Biochemist: The target is a peptidyl-prolyl cis-trans isomerase from an unclassified Nitrospira, possibly just one domain of it: MSASRMSKLQTHDLAVRRVRVGDTVRVDFLAWSEEGTLVDSSLFGEPLVFTIGQHTVMRGVEKLVIGMTVGESRTEQIPPDLAFGPYRPELSCQVSRSWLEAQGVVPIVGLGLDVRKKNDTLVRMIITGLDRYRVTLDANHRLAGKSIMVQLDLLEIVDYPNSDIHCA

The starting design is a nanobody, numbered sequentially along its chain rather than by an antibody scheme: QVQLVESGGGLVQAGDSLRLSCAASGRTSSILIMGWFRQAPGKERERVASIIVGDGSTDYADSVKGRFTISRDNAKRTLYLQMNTLKPEDTAVYYCAAAVPFRLTYWGQGTQVTVSS

Folding the sequences together gives this model.
């Protein structure tokens, strides 16, 4: 390949602006569970605006947007480590069904309860299982230990050349 | 694939009402959220209203709250936008949109709404 041909290829590559750490971006997004349930989307509000490296959005989203060009769409499965974290079995416990019913609770899977701990703090727990004798309470995020699917459309790389502060 | 066809636009006077419809066809069972957007001449496309298919919860742009109502007929796979107390600033092309897995949105062709003073 001649030096002139190599120069043209390099010039063409340099014309494409790609997202990198420190950039501020505007994206549309759709996030859903592997079961097909909506997790979140920008369609409820404004496009998501964030700066990569400021940790103001889910880590999986920060990683996904790196290297994108304006107008590009990407879809990836985001593992728990980069989403809502691992499932923590120690945040789940079983209690007596009859004891819970004696407190005036009718146990139903999905019911949320505020449980008062020994140190007088309240912990939000969800009933995730029940049988004749036991009720399972769980303080994990409902997506803990689960991957999610995220699709991003990069709308804009926001350009703040030189500074956004006048007195610098 | 999902196809969206809007209807119900037209020319009306300020204070009038219109009802927009969006018929969805194709593989509609994977739709997670639907919405209405609008684009006035020389302006960016903006969200008007959205509805979550699974639980029916709705959200509205501030400029239309109290005047517009989004609703959906699951059996007919049709999305509606009831627009009451229309103002000249509501003049725009209105688009239906649907979000599904592995594609952020499908868009309709748009329907013109013109509100004269």
């Amino acid at each position: 390949m001649s030096a002139s041909r190599m120069s043209k290829l390099q010039t063409h590559d340099l014309a494409v602006r790609r997202v990198r750490v420190g950039d501020t971006v505007r994206v549309d997004f759709l996030a859903w569970s592997e079961e097909g349930t909506l997790v979140d989307s920008s369609l409820f509000g404004e496009p998501l605006v964030f700066t990569i490296g400021q940790h103001t959005v889910m880590r999986g989203v920060e990683k996904l947007v790196i290297g994108m060009t304006v107008g590009e769409s990407r879809t990836e499965q985001i593992p728990p480590d980069l989403a809502f974290g691992p499932y923590r079995p120690e945040l789940s416990c079983q209690v007596s069904r009859s004891w819970l019913e004696a407190q005036g609770v009718v146990p139903i899977v999905g019911l949320g309860l505020d449980v008062r701990k020994k140190n007088d703090t309240l912990v939000r727990m969800i009933i995730t299982g029940l049988d004749r004798y036991r009720v399972t309470l769980d303080a994990n995020h409902r997506l803990a230990g689960k991957s999610i699917m995220v699709q991003l459309d990069l709308l804009e790389i926001v350009d703040y050349p030189n500074s956004d502060i006048h007195c610098a | 694939q999902v196809q969206l066809v809007e209807s119900g636009g037209g020319l009306v006077q300020a204070g009038d009402s219109l009802r927009l419809s969006c018929a969805a066809s194709g593989r509609t069972s994977s739709i997670l959220i639907m919405g209405w957007f609008r684009q006035a001449p020389g302006k960016e496309r903006e969200r008007v209203a959205s509805i979550i298919v699974g639980d029916g919860s709705t959200d509205y742009a501030d400029s239309v709250k109290g005047r517009f109502t989004i609703s959906r007929d699951n059996a007919k796979r049709t999305l509606y936008l009831q627009m009451n107390t229309l103002k000249p600033e509501d003049t725009a092309v209105y688009y239906c949109a649907a979000a599904v897995p592995f594609r952020l949105t499908y868009w309709g062709q748009g329907t013109q709404v013109t509100v004269s003073s």

How does it sit?

Structural biologist: All the structures here are computed, and every verdict on binding rests on a prediction about the interface, not a measurement. In the binder's CDR1, L32 lies against the target's L30, W32 and L38. The binder's I33, framework R47 and CDR2 S50 gather around target F44, with R47 also hydrogen bonding to its backbone, while binder I52 meets target L38.

CDR3 covers the target's strands. Its A99 touches L30, P101 touches W32, and F102 rests on W32, T75 and M149. The backbones of binder F102 and R103 hydrogen bond to target Q151, and binder L104 lies over Q151 and D153.

Biochemist: Start with L to R at position 104. What does that do?

Structural biologist: This replaces the leucine on target Q151 and D153, and the candidate is predicted to bind worse, so the starting design remains the parent. No reliable pose emerges. Arginine might seem a natural partner for an aspartate, but this version of the loop may be unable to place it usefully.

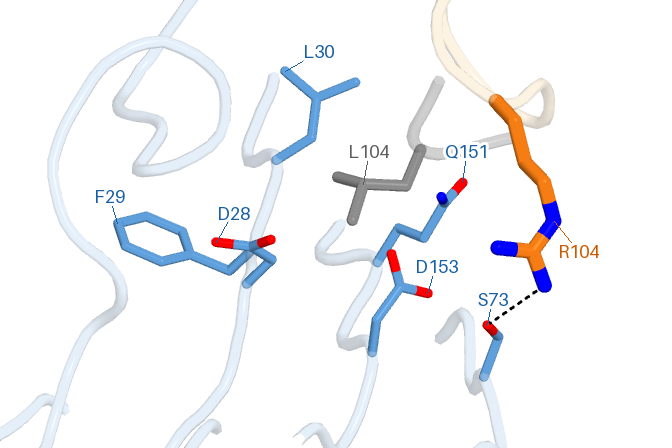
L to R at position 104 near target S73, Q151 and D153, with the old side chain gray, the new one orange and target residues blue. These views use one predicted model apiece and draw its polar contacts as dashes; the text follows the consensus of the predictions, so the two can differ.

Biochemist: What about I to Y at position 33, in CDR1?

Structural biologist: The isoleucine sits against target F44. With tyrosine, the design is predicted to bind far worse. Its placement is uncertain, but a long, rigid ring probably cannot fit where the compact, branched side chain does.

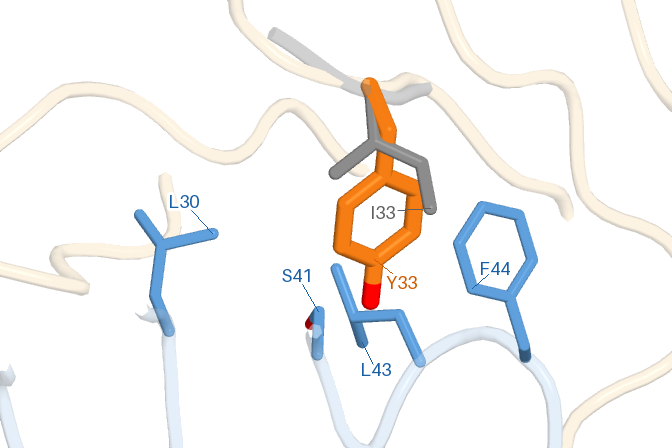
I to Y at position 33, laid onto the parent's pose, with target L30, S41, L43 and F44.

Biochemist: And next door, L to R at position 32?

Structural biologist: That leucine nestles among target L30, W32 and L38. This candidate is also predicted to bind far worse, and it has no dependable pose. Those neighbors form a greasy patch, where burying a charge would likely cost hydration with nothing to compensate.

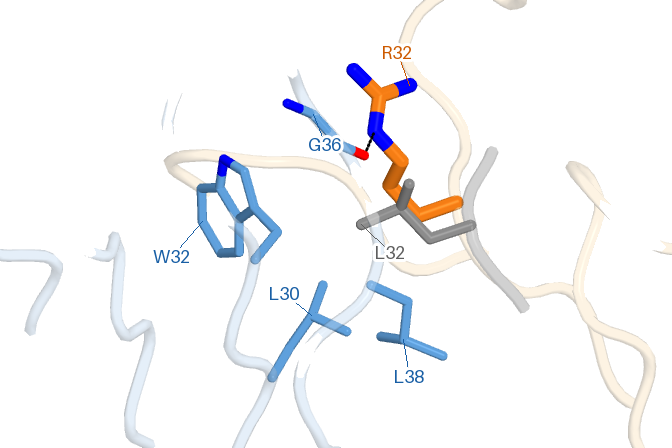
L to R at position 32, beside target L30, W32, G36 and L38.

Biochemist: Back in CDR3, how does R to W at position 103 fare?

Structural biologist: The arginine's contact is a hydrogen bond from its backbone to target Q151. The tryptophan version is predicted to bind much worse. The model cannot settle on a pose, so the cause is unclear, though a bulky ring could disturb the way the loop lies along the strand.

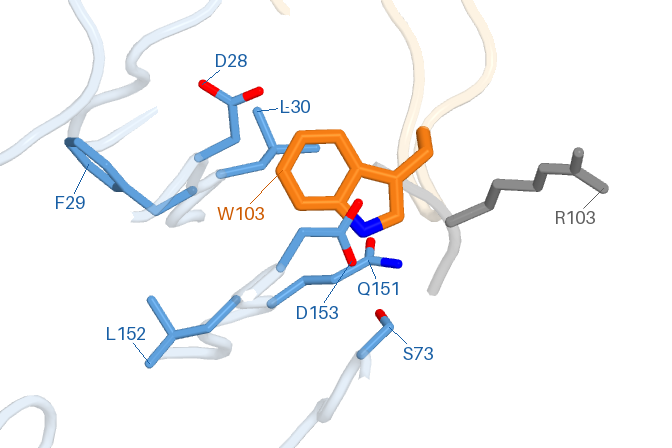
R to W at position 103, with nearby target residues including D28, L30, Q151 and D153.

Biochemist: And R to E at position 103?

Structural biologist: It replaces the same arginine, held to target Q151 through its backbone, and reverses the charge. The candidate is predicted to bind better and becomes the parent. E103 keeps the backbone bond, and binder I33 now reaches target L38 too. The glutamate gains no partner of its own, so any benefit is probably indirect, perhaps through loop shape or charge balance.

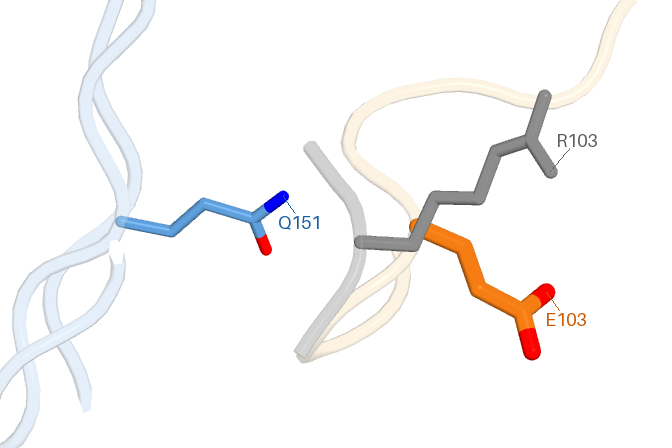
R to E at position 103, next to target Q151.

Biochemist: On that parent, what does I to V at position 33 give?

Structural biologist: The isoleucine now spans target L38 and F44. Shortened to valine, it gives a design predicted to bind far worse, with no trustworthy pose. Valine keeps the branching but has one carbon fewer, and may simply fall short of those residues.

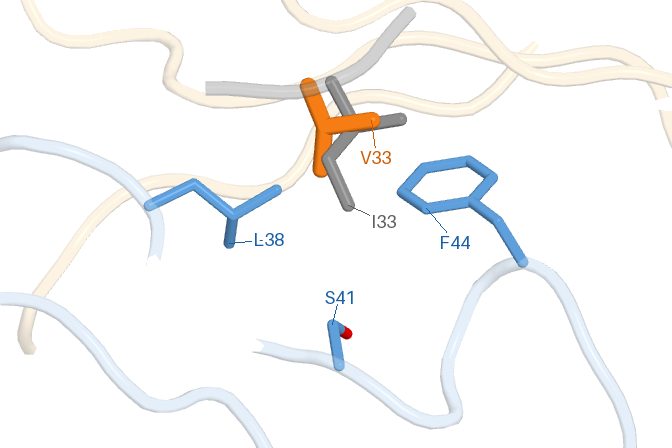
I to V at position 33, with target L38, S41 and F44.

Biochemist: Then I to L at position 33?

Structural biologist: Here the residue touching target L38 and F44 keeps its size but moves its branch. The swap is predicted to bind worse, though the drop is smaller than with valine. The pose is again uncertain. I infer that volume matters here, and so does exact shape.

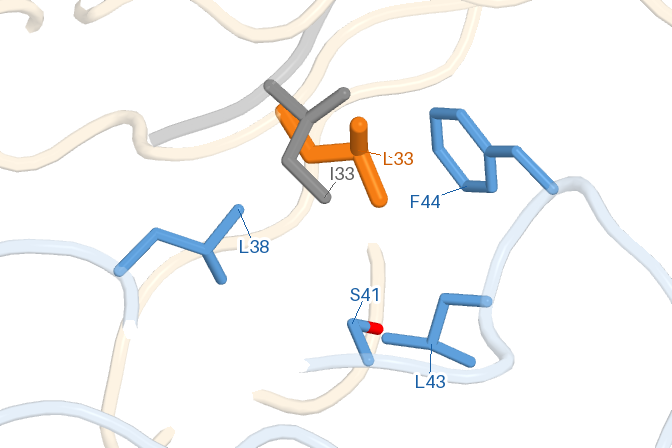
I to L at position 33, among target L38, S41, L43 and F44.

Biochemist: What happens with P to I at position 101?

Structural biologist: The proline, in CDR3, leans on target W32. The candidate is predicted to bind about as well as the parent, so proline stays. Isoleucine touches the same tryptophan, and binder A99 picks up target L43. Either nonpolar side chain seems able to cover that ring, so proline's rigidity may not be essential.

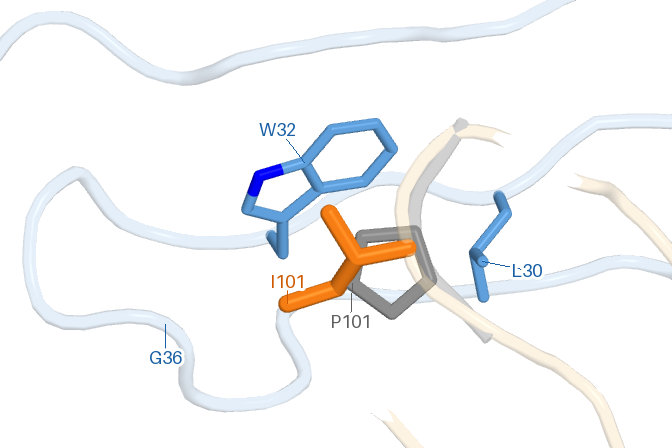
P to I at position 101, near target L30, W32 and G36.

Biochemist: How about L to Q at position 32?

Structural biologist: In this parent the leucine contacts target L30, T37 and L38. With glutamine it is predicted to bind worse, and no convincing pose is found. Even a neutral amide needs hydrogen bond partners, which this largely nonpolar patch probably cannot supply.

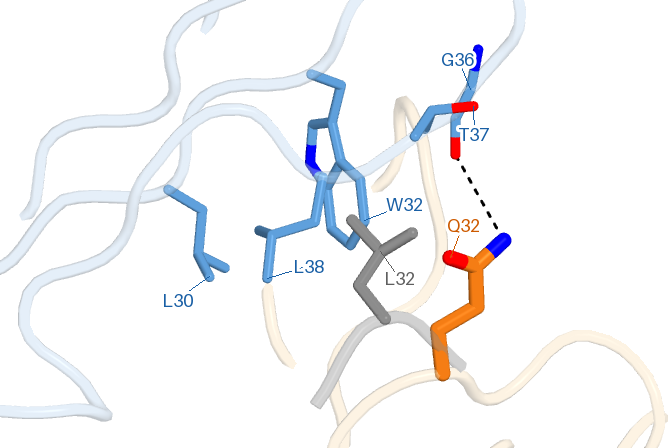
L to Q at position 32, with target L30, W32, G36, T37 and L38.

Biochemist: And A to T at position 97, at the base of CDR3?

Structural biologist: The alanine touches target F44. The threonine candidate is predicted to bind worse. It still meets F44, so the contacts do not explain the decline. The extra bulk or the hydroxyl may sit awkwardly near the ring.

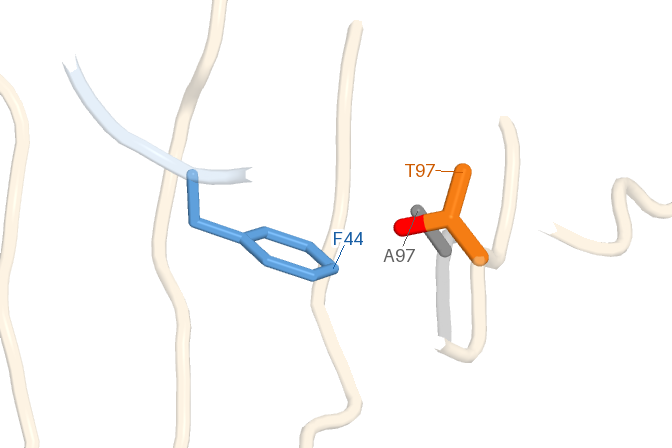
A to T at position 97, beside target F44.

Biochemist: What does I to A at position 33 do?

Structural biologist: It trims the side chain between target L38 and F44 to a methyl group, and the result is predicted to bind far worse. There is no reliable pose to inspect, but alanine presumably leaves a hollow, consistent with the valine result.

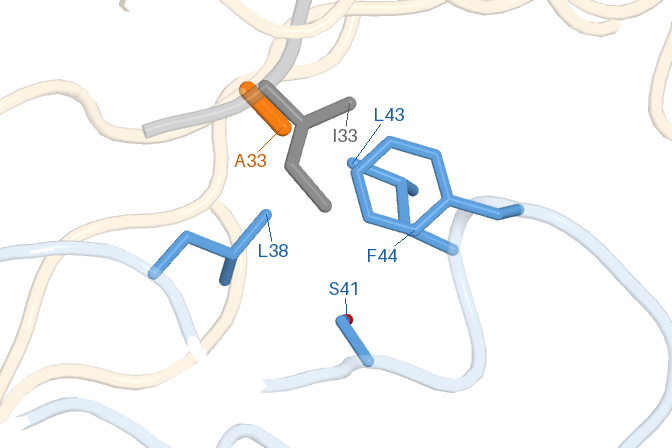
I to A at position 33, with target L38, S41, L43 and F44.

Biochemist: Now F to Y at position 102?

Structural biologist: The phenylalanine lies on target W32, T75 and M149, with its backbone bonded to Q151. Tyrosine gives a candidate that is predicted to bind better, and it takes over as parent. The ring retains W32 and T75, the backbone bond holds, and the M149 contact drops out in this model. No new hydrogen bond explains the gain, though a hydroxyl might suit a partly exposed spot.

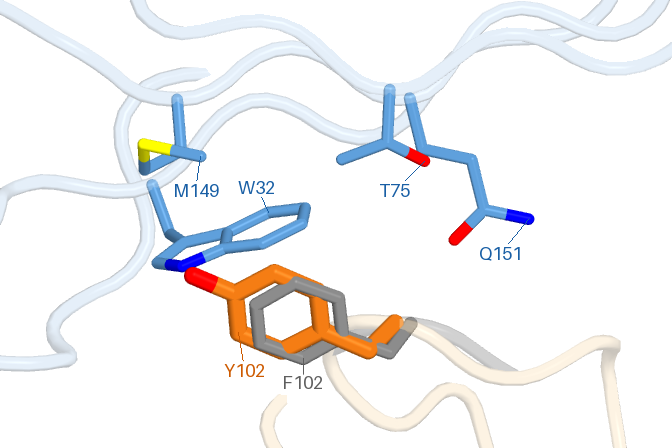
F to Y at position 102, against target W32, T75, M149 and Q151.

Biochemist: What about L to E at position 32?

Structural biologist: The leucine here is surrounded by target L30, W32, T37 and L38. Glutamate leaves the design predicted to bind far worse, without a credible pose. Both charges have now fared worse than neutral glutamine, which suggests a penalty for burying polar groups that grows when they are charged.

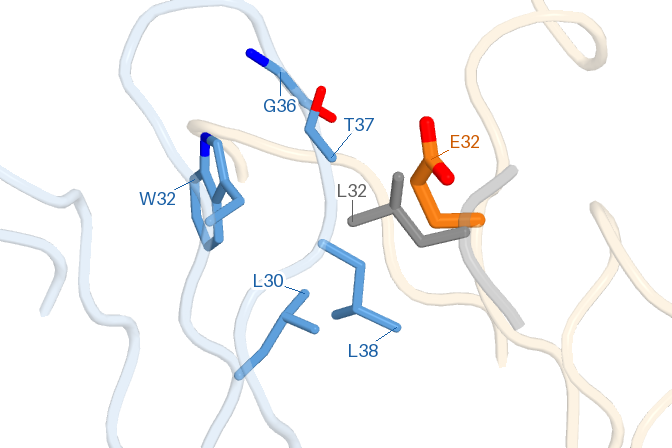
L to E at position 32, amid target L30, W32, G36, T37 and L38.

Biochemist: And L to R at position 104, this time alongside E103 and Y102?

Structural biologist: In this parent the leucine only grazes target Q151 and D153. The candidate is predicted to bind better and is carried forward. R104 hydrogen bonds to the backbone of target G71. Elsewhere, binder I33 gains target S41 and L43, binder F37 moves from F44 to L43, binder A97 loses F44, and binder L32 loses T37.

The same swap was unfavorable in the starting design, so context matters. Perhaps the leucine now has less to lose, or having glutamate instead of arginine next door helps R104 settle. These candidates cannot separate the influence of E103 from that of Y102.

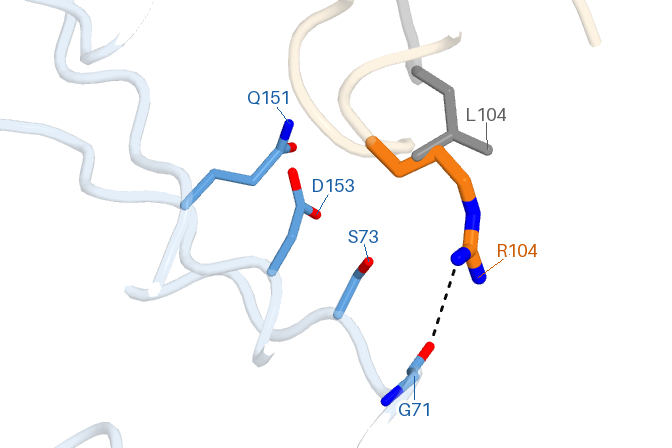
L to R at position 104, with target G71, S73, Q151 and D153.

Biochemist: Over in CDR2, what comes of S to V at position 50?

Structural biologist: The serine hydrogen bonds to the backbone of target L43. With valine the design is predicted to bind better, making it the new parent. V50 presses against target L43 and F44, while binder T105 loses a hydrogen bond to target D153. Covering those exposed hydrophobic side chains on the helix apparently outweighs the polar bonds given up.

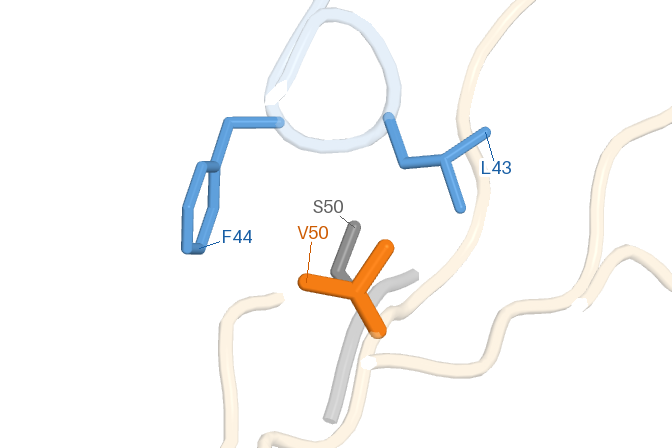
S to V at position 50, beside target L43 and F44.

Biochemist: How does A to G at position 97 compare?

Structural biologist: The alanine now touches target L43. Without its methyl, the candidate is predicted to bind about the same, and the parent keeps alanine. Glycine makes no consistent contact. In the framework, binder E44 forms a salt bridge with target R26, and binder R45 forms one with D28 and touches P47. These may offset the loss, or the methyl may contribute little. Taken with threonine, this suggests the position needs to stay small.

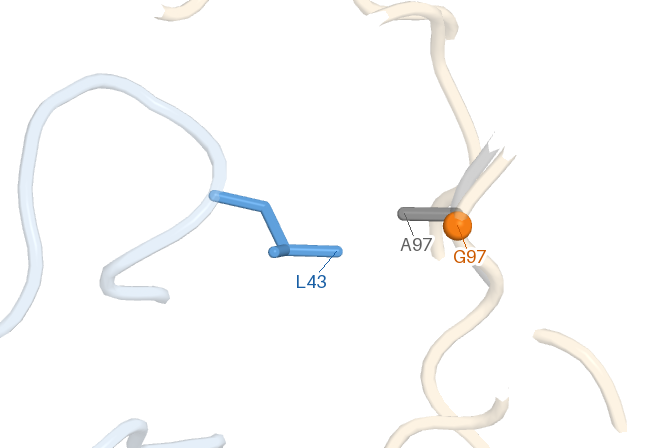
A to G at position 97, near target L43.

Biochemist: And R to V at position 104?

Structural biologist: The arginine hydrogen bonds to target S73 and to the backbone of G71. The valine candidate is predicted to bind worse, so arginine stays. V104 merely brushes target S73, Q151 and D153. It lacks both the reach and the hydrogen bond donors, which likely accounts for the loss.

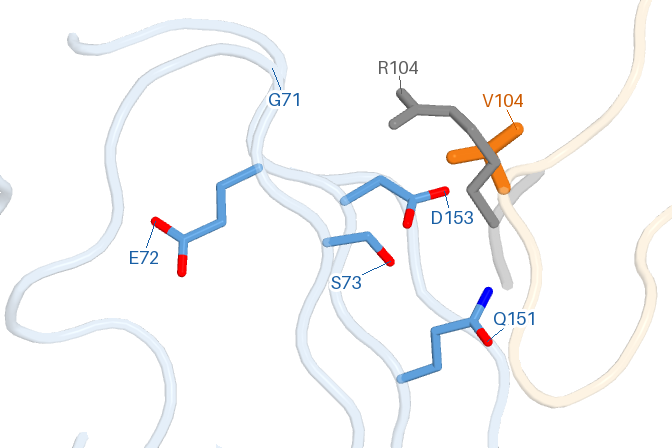
R to V at position 104, with target G71, E72, S73, Q151 and D153.

Biochemist: Which design comes out best overall?

Structural biologist: The one carrying S to V at position 50, F to Y at 102, R to E at 103 and L to R at 104. It is predicted to bind far better than the start, with a confidently modelled interface: QVQLVESGGGLVQAGDSLRLSCAASGRTSSILIMGWFRQAPGKERERVAVIIVGDGSTDYADSVKGRFTISRDNAKRTLYLQMNTLKPEDTAVYYCAAAVPYERTYWGQGTQVTVSS

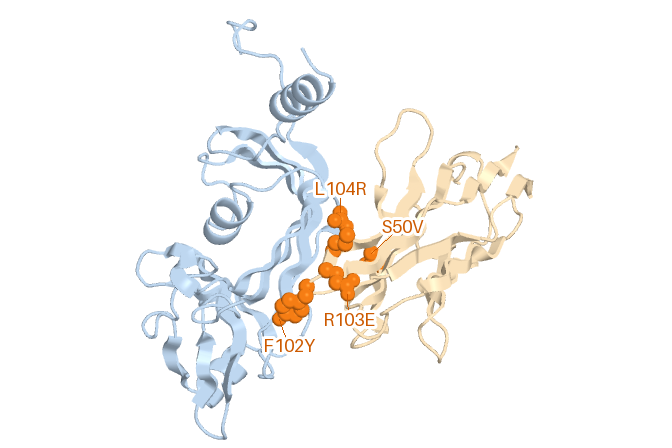
The final complex, with the target pale blue, the binder pale orange and the side chains that differ from the start as orange spheres.

Biochemist: So what does this target want from a binder?

Structural biologist: The predictions favor close nonpolar cover of the target's L30, W32, L38, L43 and F44. On the binder, that means leucine at 32, isoleucine specifically at 33, and valine over serine at 50, supported by F37, R47, I52 and W107. Position 97 does best small, and 101 accepts proline or isoleucine.

Along the target's strands, they favor a CDR3 whose backbone hydrogen bonds to Q151 and D153, with tyrosine at 102 over W32, T75 and M149, and glutamate at 103. Arginine at 104, reaching target G71 and S73, is favored only with those neighbors in place. They argue against polar or charged residues at 32, changes of size or shape at 33, threonine at 97, tryptophan at 103, and a short nonpolar side chain at 104.